# Antibody Fv variants against a bacterial PRC-barrel domain-containing protein

Target, a PRC-barrel domain-containing protein: MLDQKTRESSVIASDRVEGTNVYGANGDKIGSVKRIMIDKTSGQARDVEISVGAFLGMGGELHSLPWQKLRYDTELGGYKLDVTEDQLRKAPTYSDNDRDRQFDREYQNRVYTYYTVTPYW

Starting Fv: VH: QVQLVQSGAEVKKPGASVKVSCKAFGYTFTNHWIHWVRQAPGQGLEWVGWIDPNSGKTNYAQKFQGRVTMTRDTSISTAYMELSRLRSDDTAVYYCARQASPGAHLDIWGQGTMVTVSS VL: DIQMTQSPSSVSASVGDRVTIACRASESIRYFLNWYQQRPGKAPQLLIYAADDLQSGVPSRFSGSGSGTDFTLTINSLQPEDFATYYCQQSYLPPWTFGGGTKLEIK

Co-folded model of the target and the binder:
Amino acid sequence: MLDQKTRESSVIASDRVEGTNVYGANGDKIGSVKRIMIDKTSGQARDVEISVGAFLGMGGELHSLPWQKLRYDTELGGYKLDVTEDQLRKAPTYSDNDRDRQFDREYQNRVYTYYTVTPYW
Amino acid sequence: QVQLVQSGAEVKKPGASVKVSCKAFGYTFTNHWIHWVRQAPGQGLEWVGWIDPNSGKTNYAQKFQGRVTMTRDTSISTAYMELSRLRSDDTAVYYCARQASPGAHLDIWGQGTMVTVSS
Amino acid sequence: DIQMTQSPSSVSASVGDRVTIACRASESIRYFLNWYQQRPGKAPQLLIYAADDLQSGVPSRFSGSGSGTDFTLTINSLQPEDFATYYCQQSYLPPWTFGGGTKLEIK
Repeated sequence: MLDQKTRESSVIASDRVEGTNVYGANGDKIGSVKRIMIDKTSGQARDVEISVGAFLGMGGELHSLPWQKLRYDTELGGYKLDVTEDQLRKAPTYSDNDRDRQFDREYQNRVYTYYTVTPYW
Repeated sequence: QVQLVQSGAEVKKPGASVKVSCKAFGYTFTNHWIHWVRQAPGQGLEWVGWIDPNSGKTNYAQKFQGRVTMTRDTSISTAYMELSRLRSDDTAVYYCARQASPGAHLDIWGQGTMVTVSS
Repeated sequence: DIQMTQSPSSVSASVGDRVTIACRASESIRYFLNWYQQRPGKAPQLLIYAADDLQSGVPSRFSGSGSGTDFTLTINSLQPEDFATYYCQQSYLPPWTFGGGTKLEIK
């Protein structure tokens, strides 16, 4: 199958992004990737939508993160986010019933402010 | 140790400009936004704006638009605030403060710079 | 702009007392509310962020509560060094705005 080739590649197919694990500052799984927002013109990844695990009582809540806050870790096979569980709970969120929130500039300004990343817009 | 050290007190005449510096120590300067907050004698705190030292992008309170310029020099980990066309009601202590990352709070403050505007 | 209203503007209390300071936002700021202490002649210092999170190094006699529009700072067992002015501040939307301050005087 394609397992070894895909793990060794420096790229991921867009239809394989969902479900990639996200790990917190302590190395524990905190959630998984739902989708990546791609700049239509440049092709750059801009934002990542993640689902935080139900253990945190956040079932049905999604987090938008600036792409710059994620680092891929080949040993873990997923992304690292340098935040504590509590910092993630306090971050701006939206409901899985309101996924268009990721296109709301006021919401995205709060996200980029929280993570201290200059907006790409 | 993490700290912000500001330039010394300034005395200016109305119509002049002042440039206050804020040097960062003990952390990666470009990882945190720097805010400027002022306090007139006997008054409360007033937000002036922020600068992202990584990009140089700024956001100013509307009251200061057109009179304030925030810049930085990443090679010496220093942020600057310049306020022009000074008036007597600009007399205040000007603070720089670091924004936590992640977070939306000001966790480290400079010692303040007194700016006095008098004829 | 989001206005922040603090009350009372001043309070006198004795060492050992419990003091409560209120802060109200003109619209919901969820939990994006911070508290700062400013001792006379000094820069402000962060006490509490995100409504109820205690900053590292701040004594546990300080606590915060509230969400939405109504927030409270509580100081249990007041100490002489707590004589200061306290400011709430919203970090929900620019411009970031402060309350008018509460001056705590020790009898």

The site comprises helical target residues around Lys90 and from Glu106 to Tyr115, plus adjoining loops that carry Pro92, Thr116 and Thr118. The heavy chain mainly covers Thr113 to Thr118, while the light chain surrounds Lys90 and reaches Arg110.

Numbering is sequential along each chain and follows no antibody scheme. Binder residues are marked heavy-chain or light-chain, and unmarked residues belong to the target. The structures and binding effects, however plausible, are only predictions.

## Light-chain D53Y and W96Y

In the starting Fv, light-chain Asp53 forms a salt bridge with Lys90 near the like-charged Asp86, and light-chain Trp96 grazes Thr113. With D53Y and W96Y, the design is likely a far poorer binder than the start, which remains the current lead.

No reliable bound structure emerges. Losing the salt bridge may outweigh any relief from charge repulsion, but the two mutations cannot be judged separately.

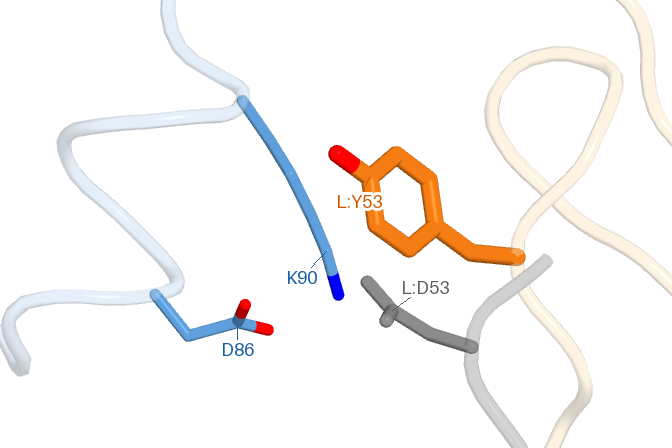
Light-chain D53Y beside Asp86 and Lys90, with the old side chain gray, the new one orange and target residues blue. Dashes in these pictures mark polar contacts in a single prediction; the discussion ignores those that don't recur across predictions.

## Heavy-chain W33Y and S101M

Heavy-chain Trp33 in CDR-H1 rests against Thr113, Thr116 and Val117, and heavy-chain Ser101 in CDR-H3 hydrogen-bonds to Thr116. If W33Y and S101M are made, predicted binding is much poorer.

The Fv cannot be placed with confidence. A smaller ring may cover this stretch less well, and methionine lacks serine's hydroxyl. Either change could be responsible.

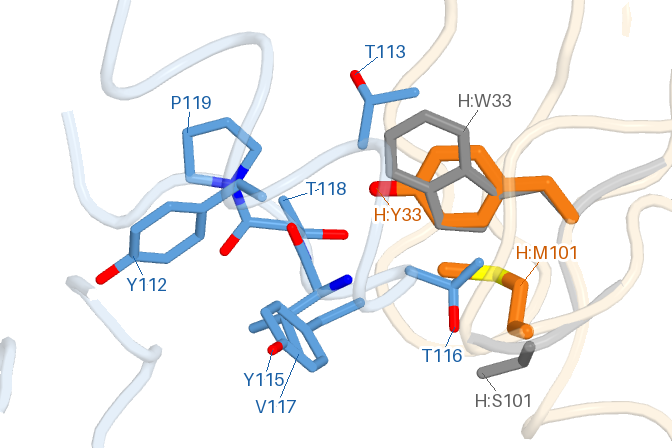
Heavy-chain W33Y and S101M, laid onto the earlier design's pose, with Tyr112, Thr113 and Tyr115 through Pro119.

## Light-chain Q55E and L93N

Light-chain Gln55 in CDR-L2 has no lasting target contact, while light-chain Leu93 in CDR-L3 leans on Glu106. The design bearing Q55E and L93N is predicted to outperform the current lead, and both mutations carry forward.

Light-chain Glu55 also stays off the target, and light-chain Asn93 just brushes Glu106 and Arg110. A polar amide plausibly suits these charged neighbours better than leucine does, though neither mutation is tested alone.

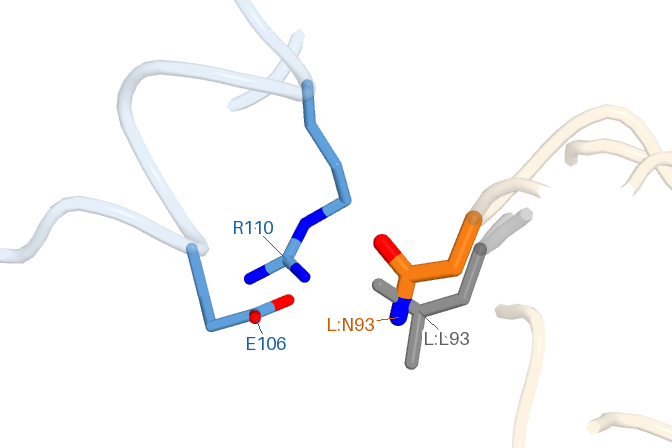
Light-chain L93N with Glu106 and Arg110.

## Heavy-chain D52N

Heavy-chain Asp52 in CDR-H2 hydrogen-bonds to the backbone and side chain of Thr118. The sequence containing D52N is expected to bind far more loosely.

The complex has no dependable modelled arrangement. Asparagine is nearly the same size but is neutral and trades an acceptor oxygen for a donor, which suggests that the carboxylate matters.

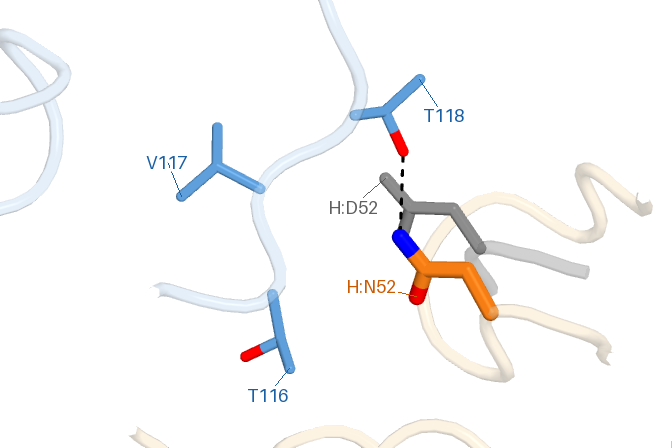
Heavy-chain D52N with Thr116, Val117 and Thr118.

## Heavy-chain N31M

Heavy-chain Asn31 in CDR-H1 hydrogen-bonds to Thr116 through its own backbone. With N31M, the design is likely a poorer binder than the current lead.

Heavy-chain Met31 makes only glancing contact with Thr116. Since the lost bond comes from the backbone, the side chain may act indirectly by shifting the loop.

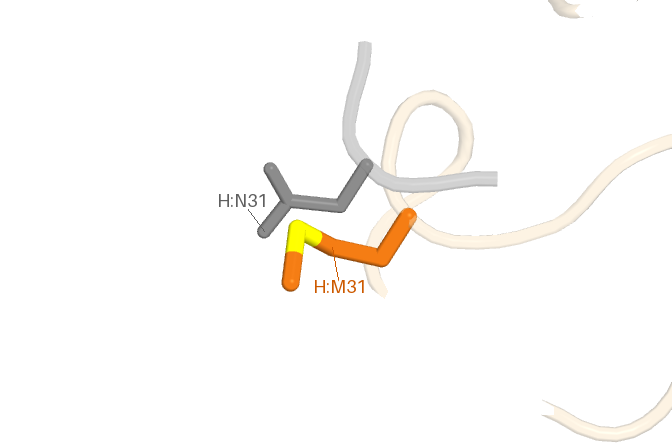
Heavy-chain N31M, with no target residue close enough to be drawn.

## Heavy-chain G103A and A104G

In CDR-H3, heavy-chain Gly103 shares a backbone-to-backbone hydrogen bond with Tyr114, which heavy-chain Ala104 skims. If G103A and A104G are made, binding is expected to be much poorer.

No trustworthy pose results. Glycine may permit a backbone shape or close approach that alanine hinders, although the neighbouring mutation could also unsettle the loop.

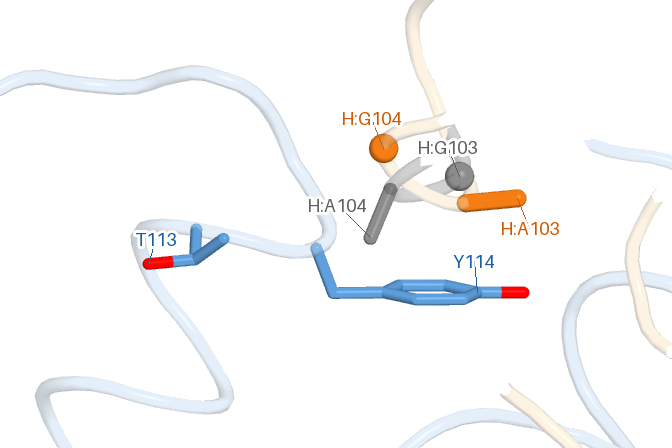
Heavy-chain G103A and A104G with Thr113 and Tyr114.

## Heavy-chain D52E

This mutation lengthens heavy-chain Asp52, the hydrogen-bond partner of Thr118, by a methylene. The design bearing D52E is predicted to outperform the current lead and takes its place.

Heavy-chain Glu52 keeps the bond to the Thr118 side chain but not to its backbone. Heavy-chain Ser55 now presses against Thr118, while heavy-chain Lys57 and light-chain Arg30 bond to the backbones of Trp121 and Ala91, respectively. Heavy-chain Trp33 and heavy-chain Gln99 give up some contact around Thr116. Taken with D52N, this suggests that the position needs negative charge and benefits from longer reach.

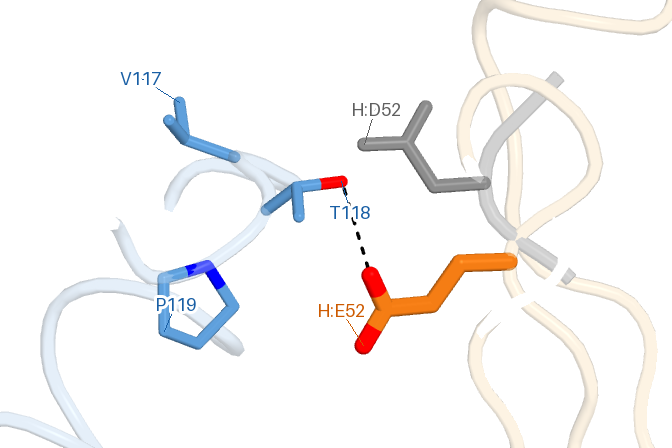
Heavy-chain D52E with Val117, Thr118 and Pro119.

## Heavy-chain W50T

Heavy-chain Trp50 in CDR-H2 only just reaches Thr113. The sequence containing W50T is predicted to bind far more loosely.

Its position on the target becomes uncertain. So faint a contact does not explain the loss, but the large ring may brace neighbouring binding loops.

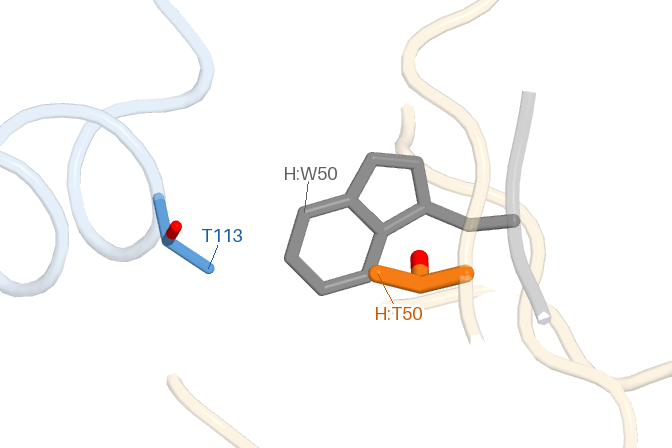
Heavy-chain W50T with Thr113.

## Heavy-chain P102L

Heavy-chain Pro102 in CDR-H3 nestles against Gln87, Tyr114 and Tyr115. With P102L, the design is likely a better binder, and it becomes the current lead.

Heavy-chain Leu102 meets the same residues. Thr116 gains hydrogen bonds from heavy-chain Gln99 and the backbones of heavy-chain Ala100 and Ser101, while losing its bond to that serine's side chain. Heavy-chain Ser55 no longer presses on Thr118. Leucine may fill the tyrosine-lined patch better, and removing the proline ring may let the loop settle around Thr116.

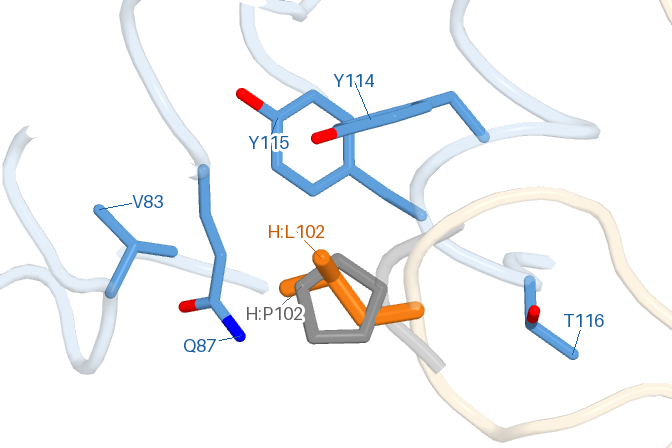
Heavy-chain P102L with Val83, Gln87, Tyr114, Tyr115 and Thr116.

## Light-chain N93T

In the current lead, light-chain Asn93 hydrogen-bonds to Arg110. If N93T is made, predicted binding is comparable, and the asparagine stays.

Light-chain Thr93 also bonds to Arg110, so either small polar side chain appears to serve.

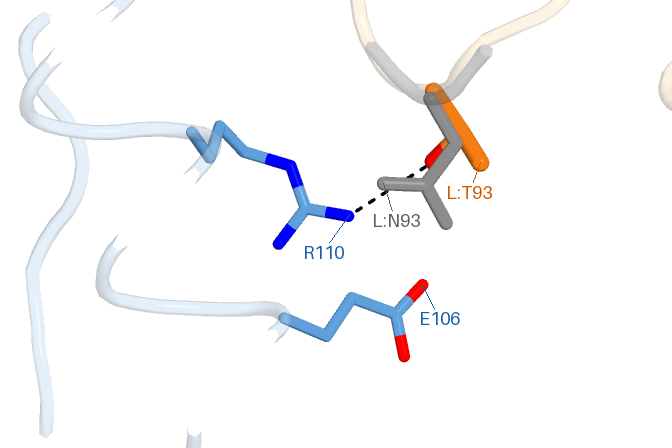
Light-chain N93T with Glu106 and Arg110.

## Light-chain Y31L

Light-chain Tyr31 in CDR-L1 lies against Lys90. The design bearing Y31L is predicted to underperform the current lead.

Light-chain Leu31 still contacts Lys90. Light-chain Arg30 loses its hydrogen bond to the Arg89 backbone, while heavy-chain Lys57 gains one to the Pro119 backbone. An aromatic ring may be the better partner for lysine, and may help position the adjacent arginine.

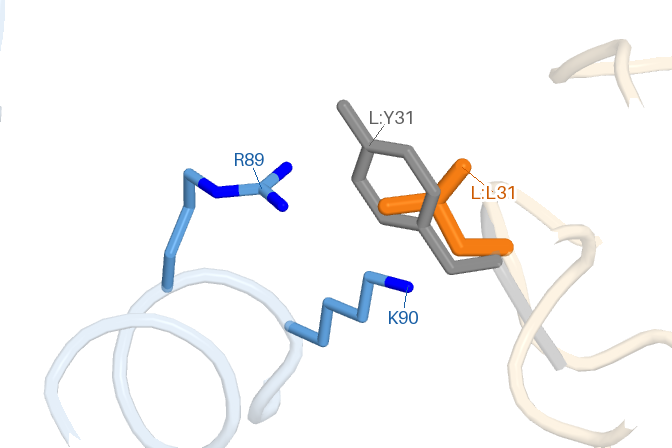
Light-chain Y31L with Arg89 and Lys90.

## Heavy-chain A100G

Heavy-chain Ala100 in CDR-H3 bonds to Thr116 through its backbone. The sequence containing A100G is expected to bind about as tightly, leaving the current lead unchanged.

Glycine preserves the bond, and heavy-chain Leu102 picks up contact with Val83. The methyl group seems to contribute little.

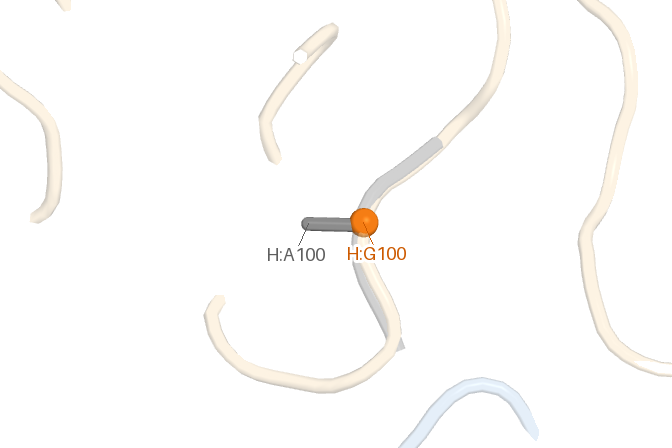
Heavy-chain A100G, with no target residue near enough to show.

## Heavy-chain A104L

Heavy-chain Ala104 lightly touches Thr113 and Tyr114. With A104L, the design is likely a far poorer binder than the current lead.

Heavy-chain Leu104 packs against Arg110, Thr113 and Tyr114, and contacts appear elsewhere with Val83 and Pro119. However, heavy-chain Gln99 and heavy-chain Ala100 lose their hydrogen bonds to Thr116, as does light-chain Arg30 to the Arg89 backbone. The added bulk probably displaces CDR-H3, costing more in polar bonds than it returns in packing.

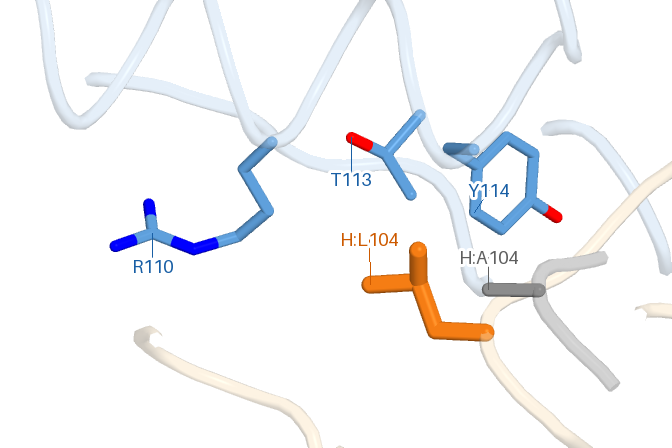
Heavy-chain A104L with Arg110, Thr113 and Tyr114.

## Light-chain Y92W

Light-chain Tyr92 in CDR-L3 rests on Arg110 and hydrogen-bonds to it through its own backbone. If Y92W is made, binding is expected to be comparable, so the tyrosine stays.

Light-chain Trp92 keeps both interactions, suggesting that either aromatic ring covers the arginine adequately.

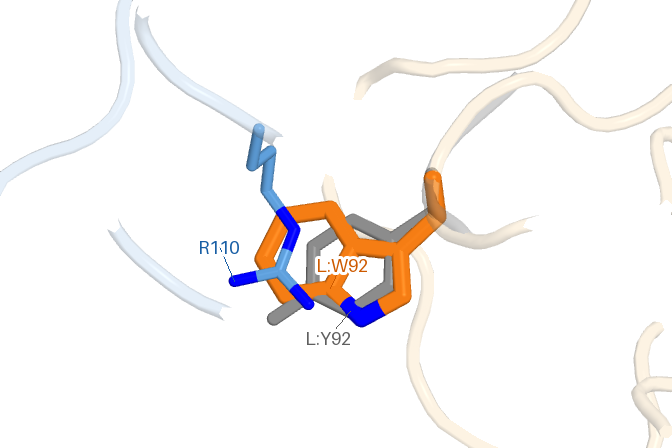
Light-chain Y92W with Arg110.

## Heavy-chain D52E and P102L with light-chain Q55E and L93N

The best design overall carries these four mutations. It is predicted to bind far better than the start, and its interface is modelled with confidence.

Its sequence: VH: QVQLVQSGAEVKKPGASVKVSCKAFGYTFTNHWIHWVRQAPGQGLEWVGWIEPNSGKTNYAQKFQGRVTMTRDTSISTAYMELSRLRSDDTAVYYCARQASLGAHLDIWGQGTMVTVSS VL: DIQMTQSPSSVSASVGDRVTIACRASESIRYFLNWYQQRPGKAPQLLIYAADDLESGVPSRFSGSGSGTDFTLTINSLQPEDFATYYCQQSYNPPWTFGGGTKLEIK

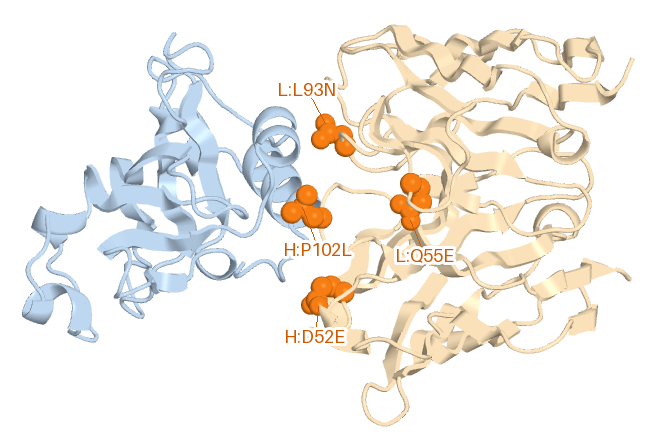
The whole complex, with the target pale blue, the binder pale orange and side chains that differ from the start as orange spheres.

## What this target wants from a binder

Along Thr113 to Thr118, the predictions favor an acid at heavy-chain 52, preferably glutamate, and leucine at heavy-chain 102 against Tyr114 and Tyr115. They also favor a CDR-H3 that hydrogen-bonds to Tyr114 and Thr116, with a small residue at heavy-chain 104. Heavy-chain Trp50 appears important despite its slight contact. Heavy-chain Trp33, Ser101 and Gly103 look worth keeping, though the evidence comes from paired mutations.

Around Lys90, the favored arrangement has an aromatic ring at light-chain 31 and salt bridges from light-chain Asp52 and Asp53, neither acid having been tested alone. Arg110 accepts tyrosine or tryptophan at light-chain 92 and asparagine or threonine at light-chain 93.

The predictions argue against neutralizing heavy-chain 52, shrinking heavy-chain 50, or placing methionine at heavy-chain 31 or leucine at light-chain 31. They also disfavor bulk at heavy-chain 104, even when it adds contact.